Researcher: A tyrosine sits beside two threonines on one helix of the target, an HPt domain-containing protein from Terasakiella.

The target sequence is MTDQSEMLEKLKLLRERFTQRLKDTHTEISTWSGNSHITALIEICHKLAGTAGTYGYGELSVEMKTLELQLIDIKDQDLTDEQALTLYKKAEETIKNALK

The starting minibinder is SLADKFSSETLLEDSRELLKMLEGIPNISEKAVDILLNFVKNLRNLSPEERREFEKIIEKIEKIKARVRAQ

Computed backbone of the complex, before any changes:
């Protein structure tokens, strides 16, 4: 049986799952150290810029596009661990602010 | 990978599932159709192939909306 309330409840569930994925991603980024996560961070920013707006996170989408472009500009440099950590923390704070 | 949690492919599959549910509902309200239409319309950074797939979904939802409005 499919009715309107089932479809709307499914949509609500999909939005809640997206929010949980943001929380999990914030937690994962918070564990990052060293300078080996920049490519992964670019991919996260790219995907969030593309999809976050659909799930109601329009400001996050814009902020992630900005961060993606900054990361692409520096991706071929040999970043120190401290430089990379600063960028991870910027992404982490951006996601944290969206979850408030 | 962690980025895969936010992929447009996951969203495409979710959108296809929601469309199948919508297609199976007799007497669907225009409000419910609009809620789903808004869900799929706000995508960004789509490849040409992904854009084409989402446009097919949007077109089907808009056809359903037109039928509901005509009732």
């Amino acid at each position: 049986m499919t009715d309107q309330s089932e479809m709307l409840e499914k949509l609500k569930l999909l939005r809640e799952r997206f929010t949980q994925r943001l929380k999990d991603t914030h937690t994962e980024i918070s564990t990052w150290s060293g300078n080996s996560h920049i490519t992964a961070l670019i991919e996260i920013c790219h995907k969030l810029a593309g999809t976050a707006g659909t799930y109601g996170y329009g400001e996050l989408s814009v902020e992630m596009k900005t961060l993606e472009l900054q990361l692409i500009d520096i991706k071929d440099q040999d970043l120190t661990d401290e430089q990379a950590l600063t960028l991870y923390k910027k992404a982490e704070e951006t996601i944290k602010n969206a979850l408030k | 990978s962690l980025a895969d949690k936010f992929s447009s492919e996951t969203l495409l599959e979710d959108s296809r599932e929601l469309l199948k549910m919508l297609e199976g509902i007799p007497n669907i309200s225009e409000k419910a159709v609009d809620i789903l239409l808004n869900f799929v319309k706000n995508l960004r950074n789509l490849s040409p192939e992904e854009r084409r797939e989402f446009e097919k979904i949007i077109e089907k939802i808009e056809k359903i909306k037109a039928r509901v409005r005509a009732q």

Modeller: The structures and binding effects here are computed, so experiments might show something different. Each round alters the best design so far, called the reference.

Researcher: What does T10L do in binder helix 2?

Modeller: It is predicted to improve binding and is kept. Threonine has no steady target contact, and leucine only grazes target R21, so contacts explain little. Leucine's preference for helices may help.

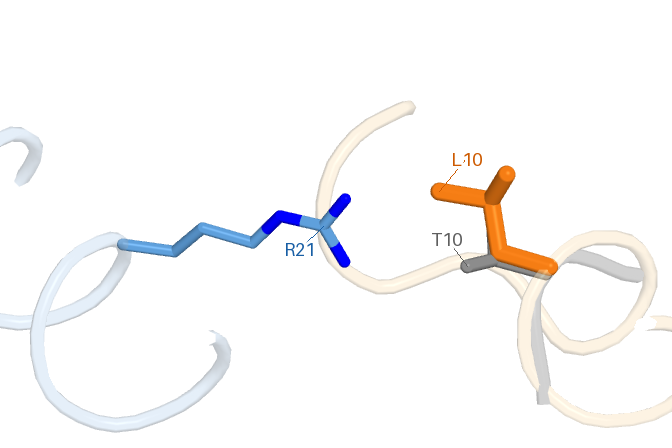
T10L near target R21, with the old side chain gray, the new one orange and target residues blue. Only one of the repeated predictions is pictured each time, with dashes for its possible hydrogen bonds; the description keeps to bonds found in a majority of the models.

Researcher: And K5L, in helix 1?

Modeller: The modelled interaction gets stronger, and this change joins the reference. Both residues rest against target R21 and hydrogen-bond to it through the backbone. Leucine probably suits the arginine's hydrocarbon stem while removing repulsion between two positive charges.

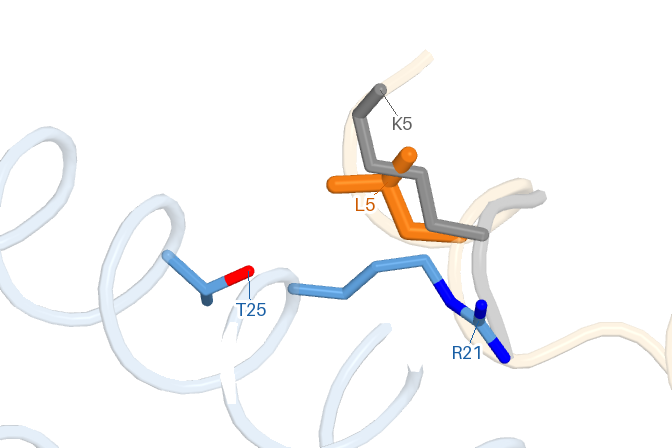
K5L beside target R21 and T25.

Researcher: What about I28P, in the loop after helix 2?

Modeller: Predicted binding is about the same, so the reference stays. Isoleucine touches target D3, whereas proline just brushes Q4. Binder S29 moves its hydrogen bonds from D3 to Q4, suggesting an adaptable loop.

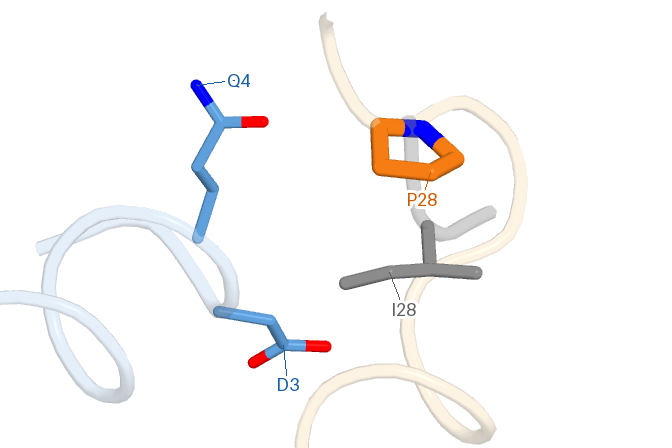
I28P with target D3 and Q4.

Researcher: Suppose helix 2 takes L11Q and L18D together?

Modeller: That design is far less likely to bind, by the model. In the reference, binder L11 meets target T51, T54 and Y55, while binder L18 meets target K10 and L14. The variant cannot be placed reliably, so its contacts are unknown. Losing nonpolar surface is a plausible cause, but neither change can be blamed alone.

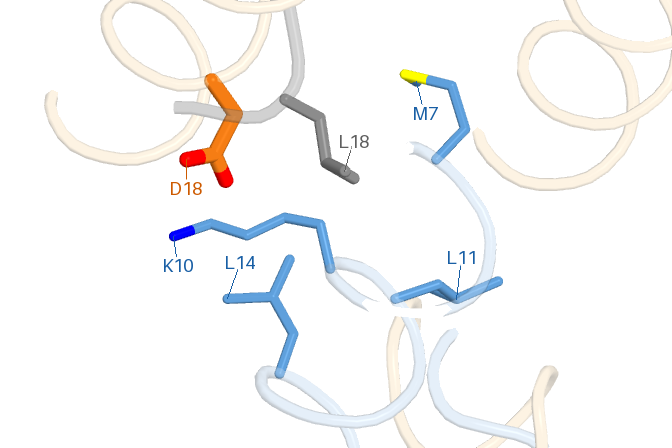
L18D, overlaid on the reference pose, with target M7, K10, L11 and L14.

Researcher: How does L11F fare on its own?

Modeller: The modelled interaction gets much weaker. Phenylalanine keeps target T54 and Y55 but loses T51. Being hydrophobic is apparently not enough here: a flat ring may fit poorly where branched leucine sits well.

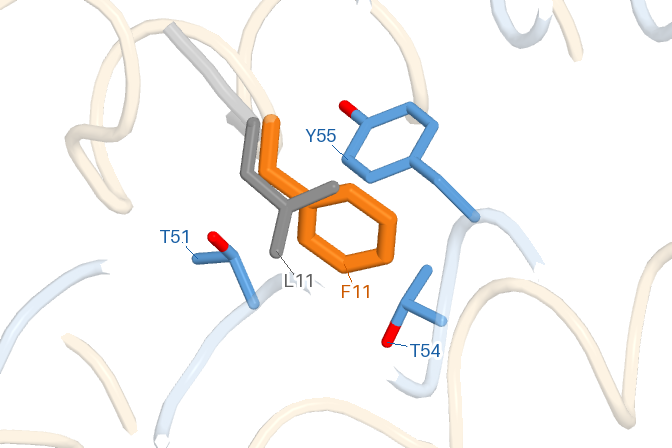
L11F against target T51, T54 and Y55.

Researcher: What happens with I25W, in the loop after helix 2?

Modeller: Predicted binding hardly moves, and isoleucine stays. Tryptophan retains the contacts with target D3 and M7 and adds a hydrogen bond to E6. Binder I28 and A32 lose contacts, which may offset that gain.

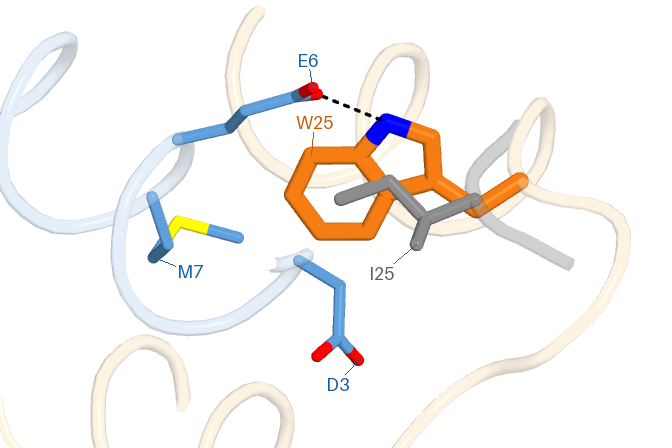
I25W among target D3, E6 and M7.

Researcher: And D14L, in helix 2?

Modeller: It is predicted to impair binding severely. The aspartate forms a salt bridge with target R17 and a hydrogen bond to Y55. Leucine can make neither and keeps only the contact with target L14. The pose also shifts, with binder L2 leaving target T25, E28 and I44, so those polar links may help align the binder.

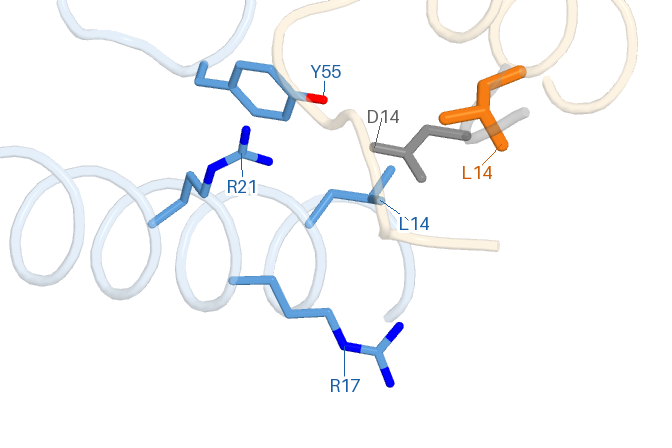
D14L with target L14, R17, R21 and Y55.

Researcher: What does F39E do in helix 3?

Modeller: By the model, it makes the design less likely to bind. The phenylalanine lies against target L11, T54 and Y55. Glutamate trades that packing for a salt bridge to target R15 and a backbone hydrogen bond to T54, seemingly too little to replace the ring.

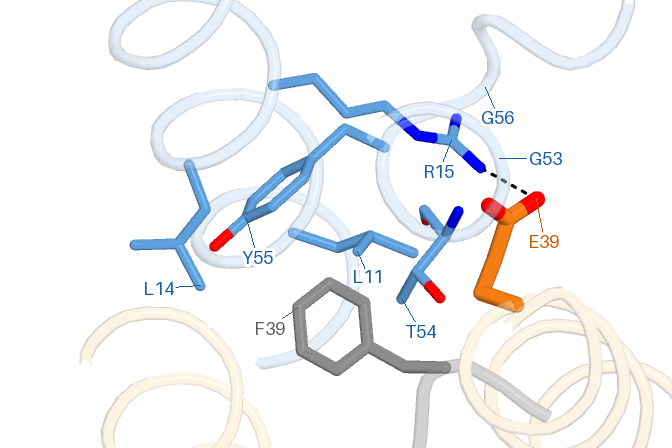
F39E near target L11, R15, T54 and Y55.

Researcher: How about L5H with N45L, in the loop after helix 3?

Modeller: Together they weaken the modelled interaction. Histidine keeps leucine's contacts with target R21. At position 45, leucine retains target H46 and G50 and adds A49 and K65. Wider contact is no guarantee of benefit, and this round cannot separate the two changes.

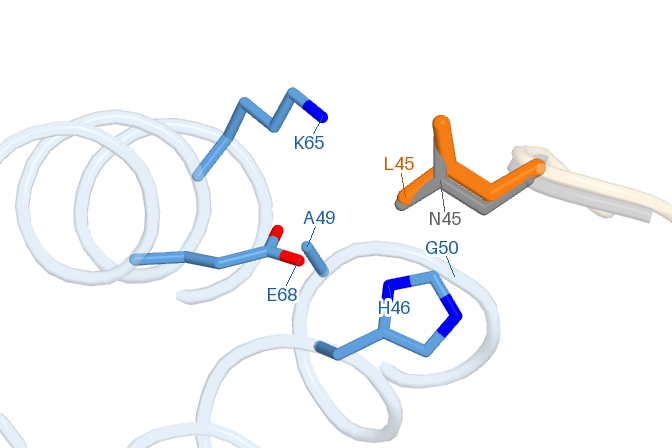
N45L with target H46, A49, G50, K65 and E68.

Researcher: And L5S alone?

Modeller: Predicted binding is impaired. Serine still touches target R21 and keeps the backbone hydrogen bond. Since leucine also outperforms lysine, a sizeable nonpolar side chain probably suits this spot, perhaps steadying helix 1 too.

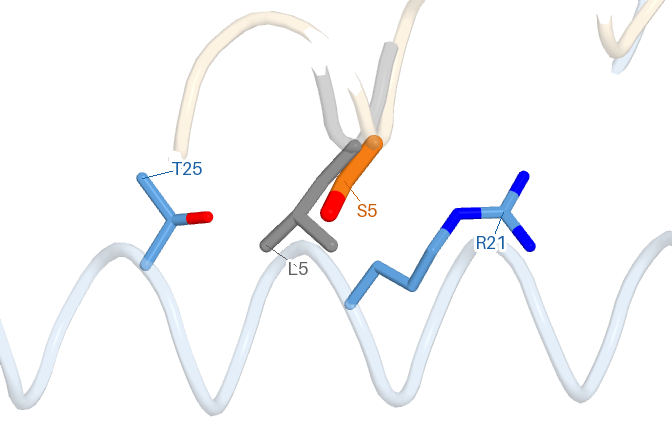
L5S beside target R21 and T25.

Researcher: What comes of N42L, at the end of helix 3?

Modeller: The modelled interaction gets weaker. Asparagine touches target T54 and makes a backbone hydrogen bond to it. Leucine contacts G53 and T54 without that bond, which may contribute to the loss.

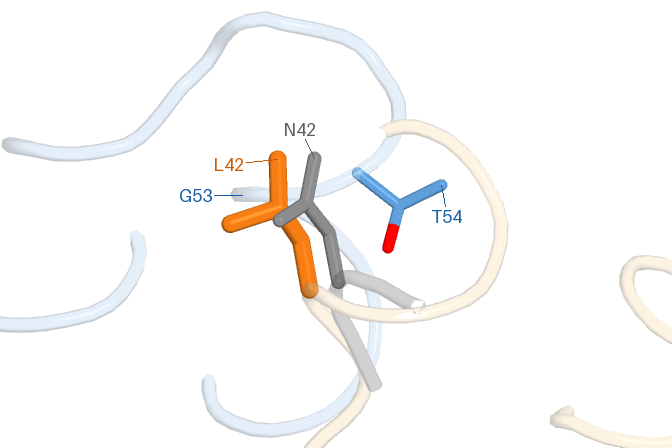
N42L next to target G53 and T54.

Researcher: What if L11Y is paired with I35V, in helix 3?

Modeller: The model finds this design much less likely to bind. Tyrosine keeps target T54 and Y55 and hydrogen-bonds to T54, but loses T51. Valine retains target L8 while giving up Q4 and M7. Either could hurt, although the resemblance to L11F suggests a ring at position 11 is part of the problem.

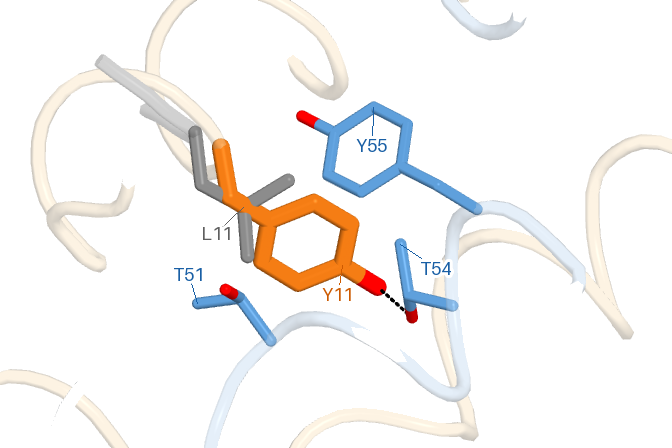
L11Y against target T51, T54 and Y55.

Researcher: How does F39V do?

Modeller: It is predicted to impair binding greatly. Valine still reaches target L11 and T54 and gains a backbone hydrogen bond to T54, but misses Y55. As with F39E, binder D14 also loses its salt bridge to target R17. Both rounds suggest the large ring supports this patch, though contacts don't explain why valine fares worse.

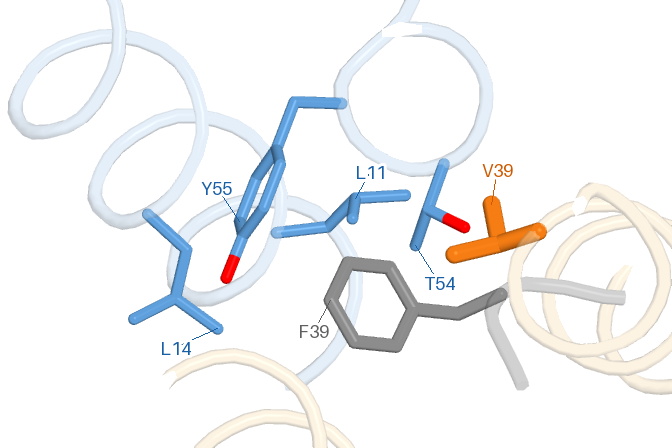
F39V with target L11, L14, T54 and Y55.

Researcher: And I25R, back in the loop?

Modeller: The design is about as likely to bind, by the model, so the reference still carries just T10L and K5L. Arginine keeps target D3, loses M7 and forms a salt bridge with E6. Such a pair may gain little if exposed to water.

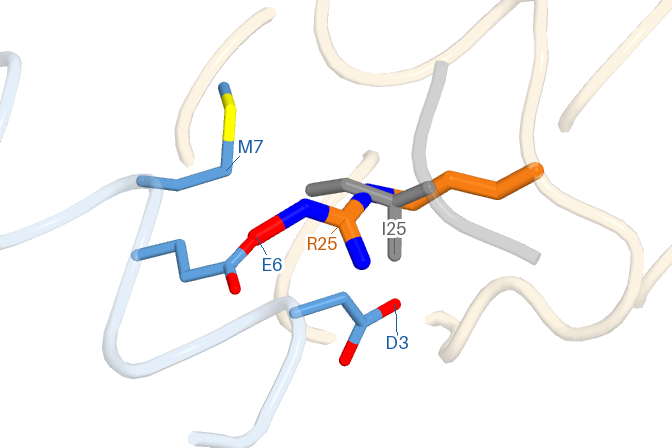
I25R among target D3, E6 and M7.

Researcher: What about N42K with its loop neighbour, L43A?

Modeller: The modelled interaction gets stronger, and both enter the reference. Lysine contacts target G53 and T54, losing asparagine's backbone hydrogen bond just as leucine does. However, where binder L43 only skims target G50 and T54, A43 makes a backbone hydrogen bond to T54, and binder F39 gains one too. The backbone may settle better, but neither change earns the credit alone.

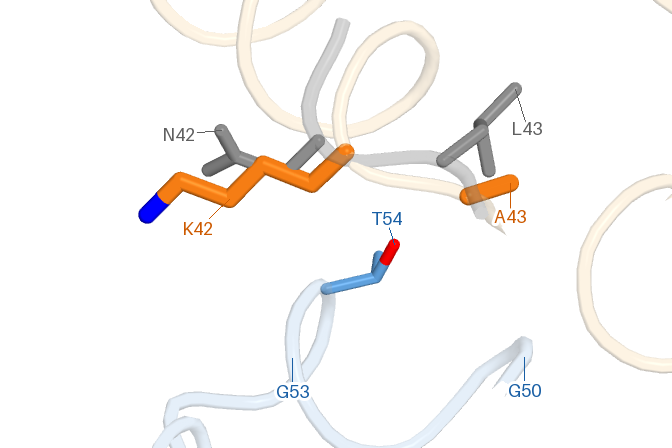
N42K and L43A near target G50, G53 and T54.

Researcher: What does F6Y do in helix 1?

Modeller: Predicted binding is essentially unchanged, so phenylalanine stays. Both rings nestle among target F18, R21, L22, T25, K47 and L48. Tyrosine adds hydrogen bonds to T25 and the backbone of R21 and L22, which may merely repay the cost of taking its hydroxyl out of water.

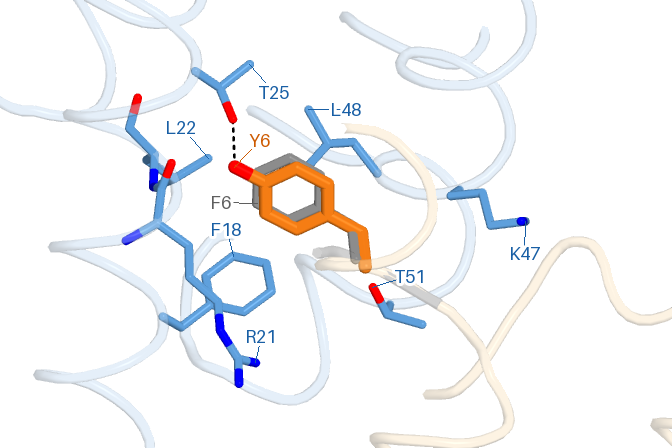
F6Y amid target F18, R21, L22, T25, K47, L48 and T51.

Researcher: Which design is best overall?

Modeller: The one carrying K5L, T10L, N42K and L43A, which the model finds far more likely to bind than the start.

Its sequence is SLADLFSSELLLEDSRELLKMLEGIPNISEKAVDILLNFVKKARNLSPEERREFEKIIEKIEKIKARVRAQ

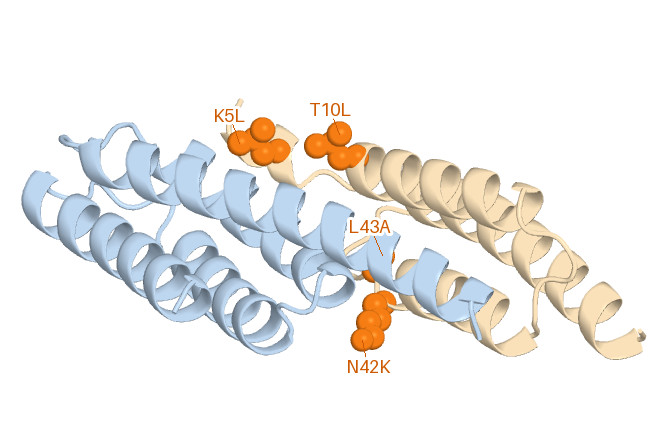
The final complex, with the target pale blue, the binder pale orange and side chains that differ from the start as orange spheres.

Researcher: So what does this target want from a binder?

Modeller: The predictions favor nonpolar packing around target T54 and Y55, from leucine at binder position 11 and phenylalanine at 39, with aspartate at 14 linking target R17 and Y55. They also favor leucines at 5 and 10 near target R21, and lysine at 42 paired with alanine at 43. The pocket around binder position 6 accepts phenylalanine or tyrosine, and loop positions 25 and 28 tolerate the changes tried. The predictions argue against rings at 11, valine or glutamate at 39, serine at 5, polar residues at 11 and 18 together, and leucine in place of binder D14 or N42.